Designing a minibinder for the exposed strands of a YopX family protein

An exposed β-strand poses an awkward chemical problem. Its backbone offers hydrogen bonds to any strand that lines up beside it, but the neighbouring side chains mix greasy, aromatic and charged groups, and a binder has to suit them all at once. Our target is a YopX family protein from Brochothrix thermosphacta, and our binder has 79 residues. Every structure and binding effect described here is computed, not measured.

Target sequence: MKTKFRAWDIRKNVMREVVVLHFNEASNISGASYWSEDMELKSLHGNHIELMQYTGLKDSNCVDIYEGDVVEFCDFDSLRTGGNTSDKTRKAEVVFIQGGYFVKDGDYEALLYDALINDSDLKIIGNVWEEGDVLNDRENSEGN

Starting binder: SEYVELDDGRRVFFQLNEFDSENSELAALIVVPDEDAEPDEDGEPRRRVILIFENGSVSVGGNFTEEQAAAFEAVFAQQ

In silico complex, binder last:
């Protein structure tokens, strides 16, 4: 399983692909480094980033799924509620809770893995840092 | 304390001083295959780089080309 991260640069409002993780002498993450547009390896303090871990899973386009991604998939709700004929297309955020990765949209929660095996066409459509409108039922958090 | 310029124009130098109040030199550099990264199109393996500093901090990077990993070795040799 791959262990890798991306980082939202809070001060610049841009996603950075993490190339190096930095740990202080107490083994806590202190920052991350990325390749800049000027072709330099640049570093950011941990207080200036929000780290997002790779889930170990890929979407239908073989794109790596990270925490904070918003994914679109068909929810075959008949397994959960004895639902009727119509399956729903859902948009949900990938979150890490209770030791696992889930897709979450308001009151809806499911394991990311279960959503993936139930819909081979599951795909990333954005993320919560770059795409403010993708989570219509989630209240806008103006805080950090 | 210097940088090494790669063939594609990128520079490799350490920015760890932004995280600490004091500069720290590298005590050790470890370069190993990055088994978590996919090989490039030529089948060349990617490298993982582990930087151990004299103050006890550690930096871990991955998915580097062989050239990029060699640049860390050059930076280490220059300090």
């Amino acid at each position: 399983m791959k262990t890798k991260f991306r980082a939202w640069d809070i001060r610049k409002n841009v996603m950075r692909e993490v190339v190096v993780l930095h740990f202080n002498e107490a083994s806590n993450i202190s920052g991350a480094s990325y390749w800049s547009e000027d072709m330099e390896l640049k570093s950011l303090h941990g207080n200036h980033i929000e780290l997002m871990q790779y889930t170990g899973l890929k979407d239908s386009n073989c794109v790596d799924i990270y925490e904070g991604d918003v994914v679109e998939f068909c929810d075959f709700d008949s397994l959960r509620t004895g639902g009727n004929t119509s399956d729903k297309t859902r948009k949900a955020e990938v979150v890490f809770i209770q030791g696992g990765y889930f897709v979450k949209d308001g009151d809806y929660e499911a394991l990311l893995y279960d959503a993936l095996i139930n819909d081979s066409d599951l795909k990333i459509i954005g993320n919560v840092w770059e795409e403010g409108d993708v989570l219509n039922d989630r209240e806008n958090s103006e805080g950090n | 304390s210097e940088y090494v310029e790669l063939d594609d124009g990128r520079r490799v130098f350490f920015q760890l001083n932004e995280f600490d109040s004091e500069n720290s030199e590298l005590a050790a550099l470890i370069v190993v295959p990055d088994e978590d990264a996919e090989p490039d199109e030529d089948g060349e393996p990617r490298r993982r780089v582990i930087l151990i500093f004299e103050n006890g901090s550690v930096s871990v990077g991955g998915n580097f080309t062989e050239e990029q990993a060699a640049a860390f070795e050059a930076v280490f040799a220059q300090q």

At the start, the binder's V58, V60 and G62 pair with the backbone of target F23, L21 and V19. Binder R11 forms a salt bridge with target E40, and binder F19 lies between target H22 and H45. Each design edits the best binder so far, called the template, and is compared with it.

The first design combines G9L and F64Y. Predicted binding after these edits is much weaker. Position 9, in strand 2, has no steady contact either way. The loop residue F64 packs against target V19, V20 and W35, whereas tyrosine holds none of them. Its hydroxyl may suit that greasy patch poorly, though G9L could share the blame.

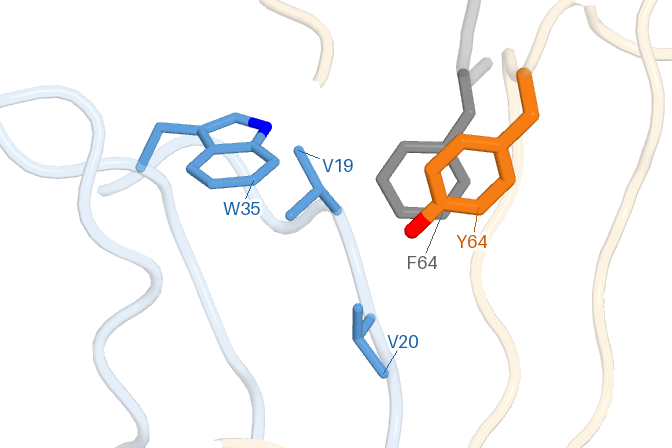
F64Y beside target V19, V20 and W35, with the old side chain gray, the new one orange and target residues blue. In every panel, a dashed line is a polar contact in that particular model; the text follows the consensus of the predictions, so the two can differ.

Q15D, F19M and G62M, all in loops, appear to improve predicted binding. D15 makes a backbone hydrogen bond to target S43, where glutamine only packed. M19 keeps phenylalanine's contacts with target H22, G31, S43 and H45. M62 preserves the backbone pairing and adds a flexible hydrophobic side chain against target F5 and L21. Any of these could help, and together they become the template.

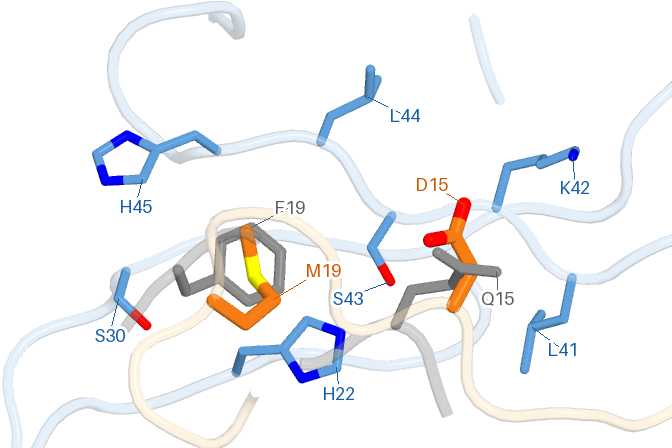
F19M and Q15D near target H22, S30, S43 and H45.

With R11F, R48A and G61L, the model suggests far worse binding. F11 still pairs with the target backbone but cannot form arginine's salt bridge to target E40. In strand 4, A48 gives up a faint contact with target T3, while L61 in strand 5 packs on target V20. The lost charge pair is one plausible cause.

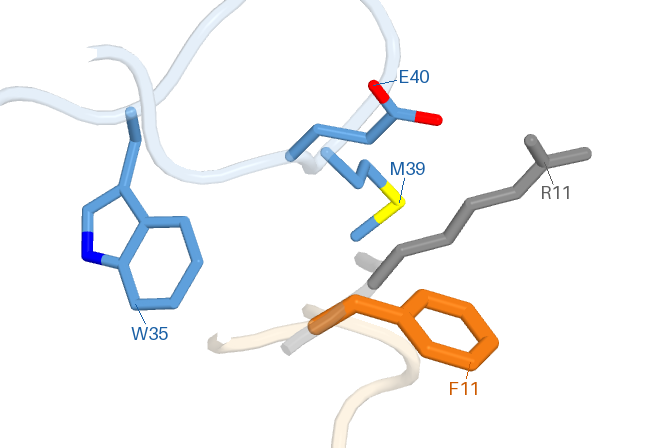
R11F beside target W35, M39 and E40.

Binding after G9V and G56Y is predicted to be weaker. V9 loses glycine's glancing contact with target M39, and the tyrosine in strand 5 only grazes target E25. The binder shifts, and its R10 and R11 let go of target M39. One of these glycines may allow a backbone shape that larger residues resist.

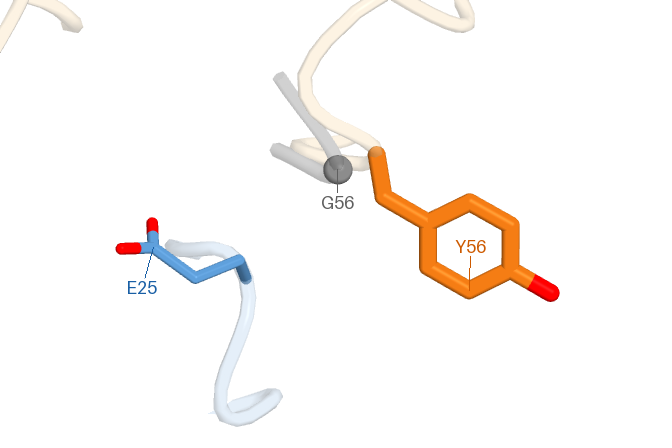
G56Y beside target E25.

R10E, R11A and D36Y appear to impair binding in the model. The strand 2 arginines had covered target W35, M39 and E40, and neither replacement makes steady contact. The loop tyrosine packs on target K2 instead of M1. Arginine offers a long hydrocarbon stem as well as a positive tip, and both probably matter here.

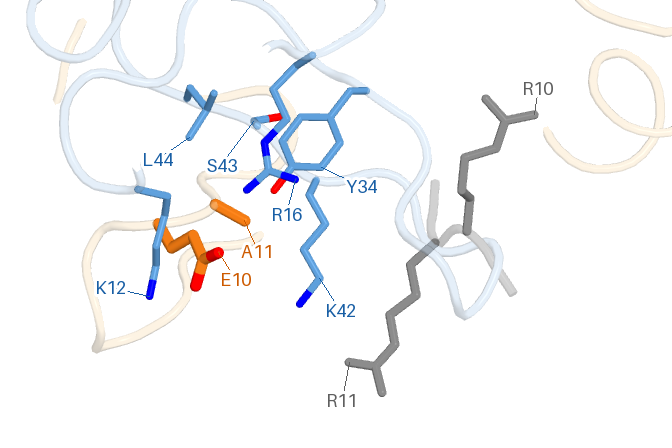
R11A and R10E, with the template laid onto the new pose, near target Y34, K42, S43 and L44.

With D15Q, M19F and F64P, the computed outlook is far worse. The model cannot place the binder reliably, so there are no contacts to compare. The first two edits restore starting residues, which casts suspicion on proline: it removes the aromatic ring from target V19 and V20 and constrains the loop.

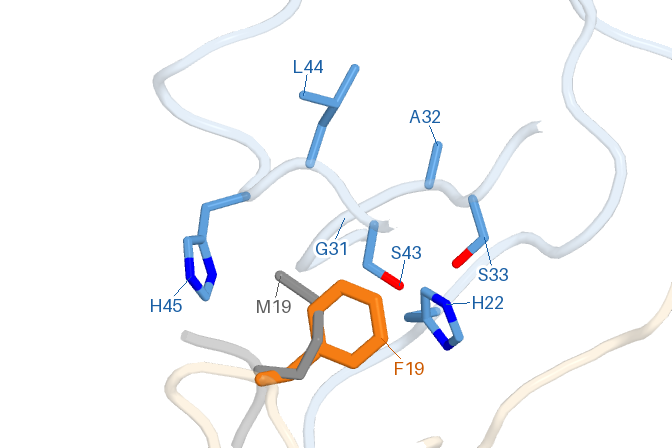
M19F near target H22, G31, S43 and H45.

Predicted binding after E18I and M19I is about the same. I19 loses methionine's contacts, but its loop neighbour I18 now packs on target H22, S43 and H45. This patch seems to accept a hydrophobic side chain from either position. The template stays.

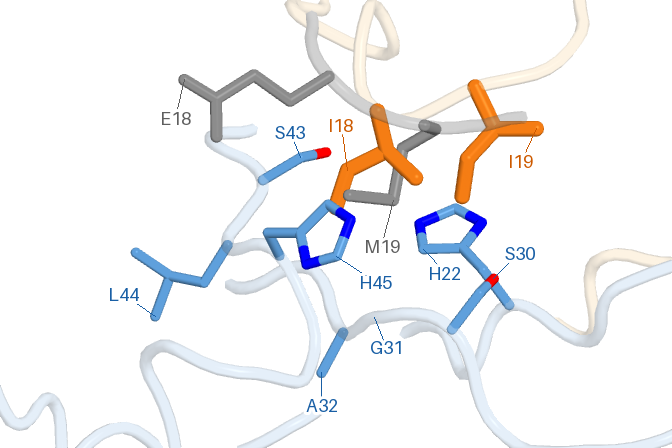
M19I and E18I near target H22, S43 and H45.

G9K and R10M appear to weaken computed binding. Neither new residue touches the target steadily, so R10's packing on target W35 and M39 is gone, along with binder R11's backbone bond to M39. A greasy chain alone may not replace arginine, although the glycine edit clouds that reading.

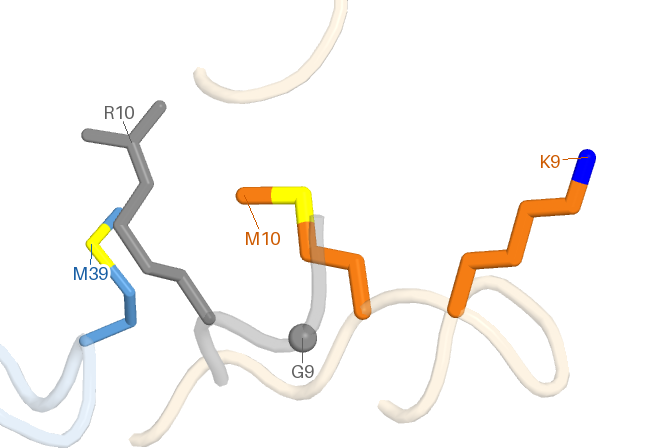
R10M and G9K near target M39, with the template laid onto the new pose.

With D8V, N55Y and V58Q, the binder is expected to bind much worse, and no trustworthy pose emerges. The loop residues D8 and N55 had only brushed the target, while V58 paired with target F23. Valine favors strands more than glutamine does, so the edit may unsettle that pairing.

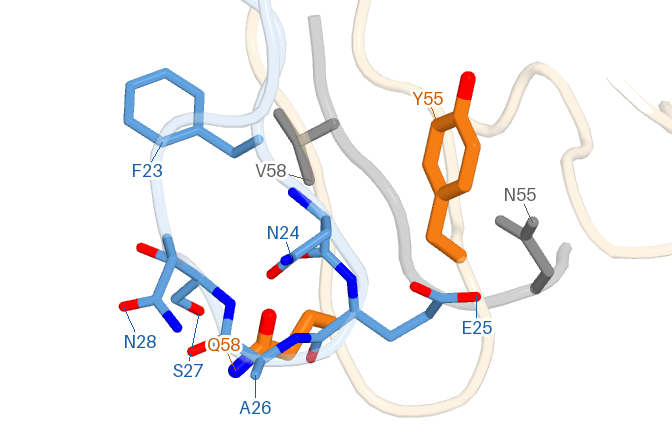
V58Q and N55Y, laid onto the template's pose, near target F23, N24 and E25.

Binding after F13R and A28R is predicted to be stronger. The loop residue F13 merely packed against target E40, whereas arginine forms a salt bridge with it. Position 28, in strand 3, makes no steady target contact before or after. The charge pairing is the likelier explanation, and both edits enter the template.

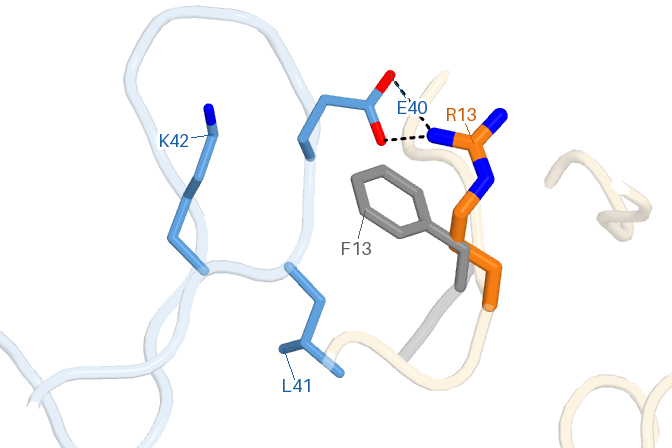
F13R beside target E40, L41 and K42.

V12L, D36N and V60I appear to impair predicted binding. L12, in strand 2, reaches target W35 and L41, which valine hardly did. N36 hydrogen-bonds to the backbone of target M1, and I60 keeps valine's contacts. However, binder R11 loses its hold on target D38 and E40, which may outweigh the new packing.

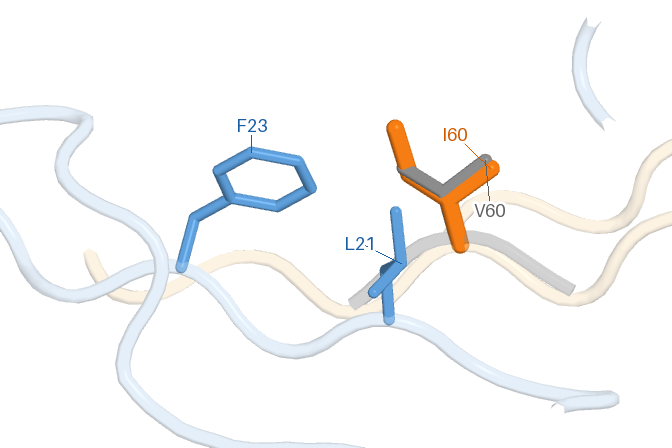
V60I beside target L21 and F23.

With R10L, R11D and S59N, modelled binding is far worse. L10 leaves target W35 and M39, and D11 replaces the salt bridge partner of target E40 with a like charge. In strand 5, N59 packs on target V20 and H22 but lacks serine's hydrogen bond to that histidine. Losing these polar partners probably contributes.

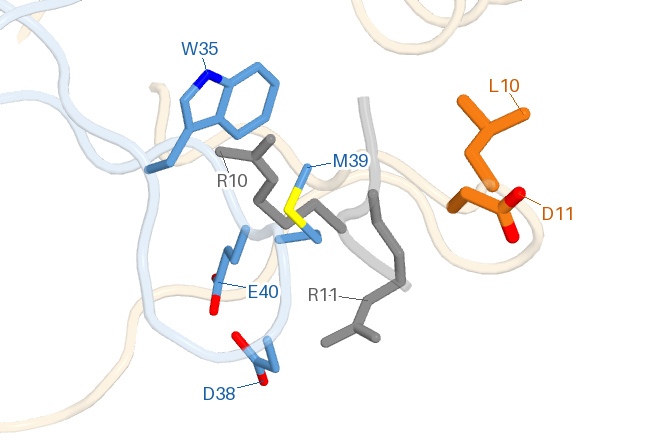
R11D and R10L near target W35, D38, M39 and E40.

Predicted binding after V12L and V60I, this time without D36N, is weaker. I60 again behaves like valine. L12 packs on target W35, but binder L6 and R10 lose that ring, so leucine may be displacing its neighbours.

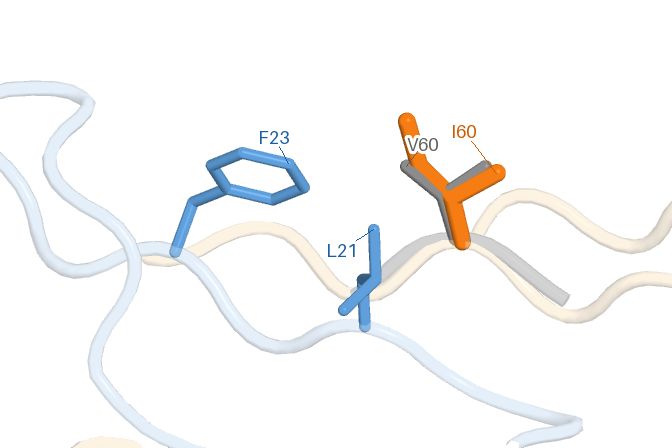
V60I with target L21 and F23.

V60I, M62F and Q68V appear to leave computed binding about unchanged. I60 holds the same contacts, F62 covers target F5 and L21 and also reaches T3, and helix position 68 still just skims target W35. The patch under position 62 seems to accept a ring as well as methionine. The template is kept.

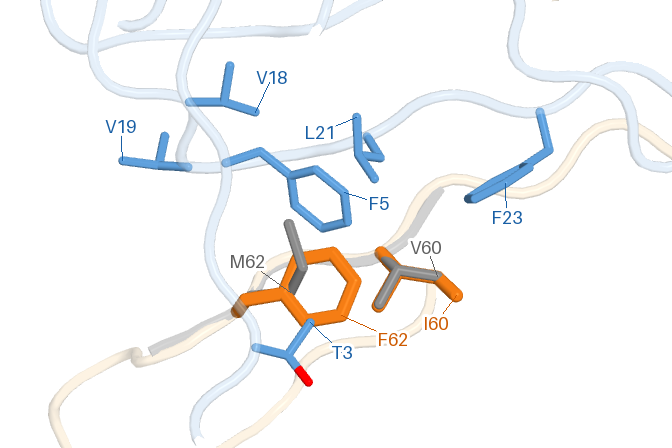
M62F and V60I near target T3, F5, L21 and F23.

With V12L and V75A, the binder is predicted to bind worse. Helix position 75 has no steady target contact either way. L12 now packs on target M39, and binder L6 and R10 again lose target W35. Every design containing V12L falls behind, which points to the leucine, though it is never tested alone.

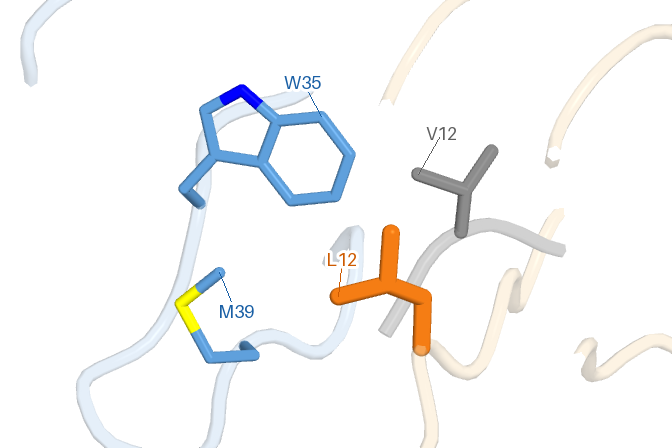
V12L beside target W35 and M39.

Binding after G56N and G61M, both in strand 5, is computed to be much weaker. N56 grazes target N24 and E25 as glycine did. M61 packs on target V20, but binder S59 loses packing on target H22, and M62 on target F5. As with leucine at 61, added bulk may disturb the strand's fit.

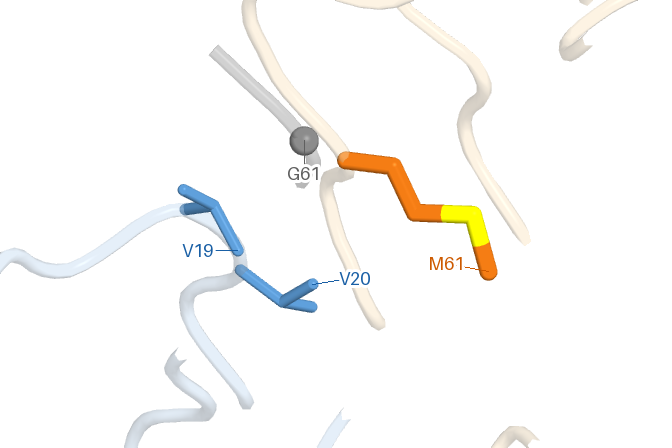
G61M beside target V19 and V20.

L6M and N63E appear to impair modelled binding. In strand 1, M6 packs on target M39 instead of W35. The loop residue N63 hydrogen-bonded to the backbone of target T3, while glutamate only brushes target K4, and neighbouring M62 slips off target F5. Either lost anchor could explain the decline.

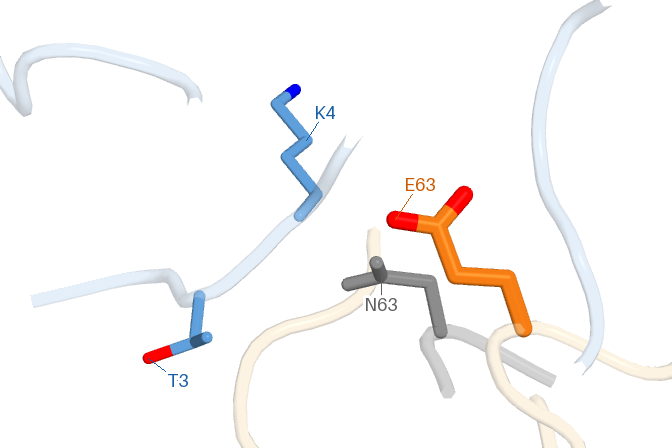
N63E beside target T3 and K4.

The best design overall is the tenth, which carries F13R, Q15D, F19M, A28R and G62M. It has a confidently modelled interface and is predicted to bind better than the start.

Final binder: SEYVELDDGRRVRFDLNEMDSENSELARLIVVPDEDAEPDEDGEPRRRVILIFENGSVSVGMNFTEEQAAAFEAVFAQQ

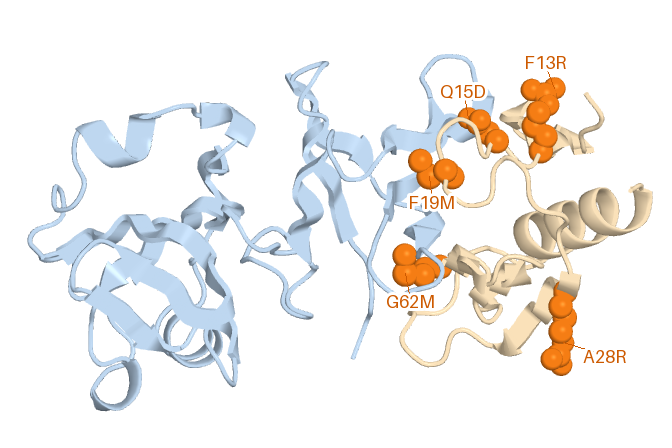
The whole final complex, with the target pale blue, the binder pale orange and side chains that differ from the start as orange spheres.

So what does this target want? The predictions favor backbone pairing from binder positions 58, 60 and 62 to target F23, L21 and V19, with β-branched residues at 58 and 60 and methionine or phenylalanine at 62. Around that strand, they favor S59 for target H22, N63 for the backbone of target T3, and F64 for target V19. They also favor arginines at 11 and 13 facing target E40, L6 and R10 against target W35, D15 by target S43, and a hydrophobic residue at 18 or 19 for the patch between target H22 and H45.

The predictions argue against replacing the binder's glycines at 9, 56 and 61, its arginines at 10 and 11, or F64, and against enlarging V12 to leucine. These edits all came in groups, so each warning is an inference. Across the designs, extra packing tends not to pay when it costs a contact that already holds the binder in place.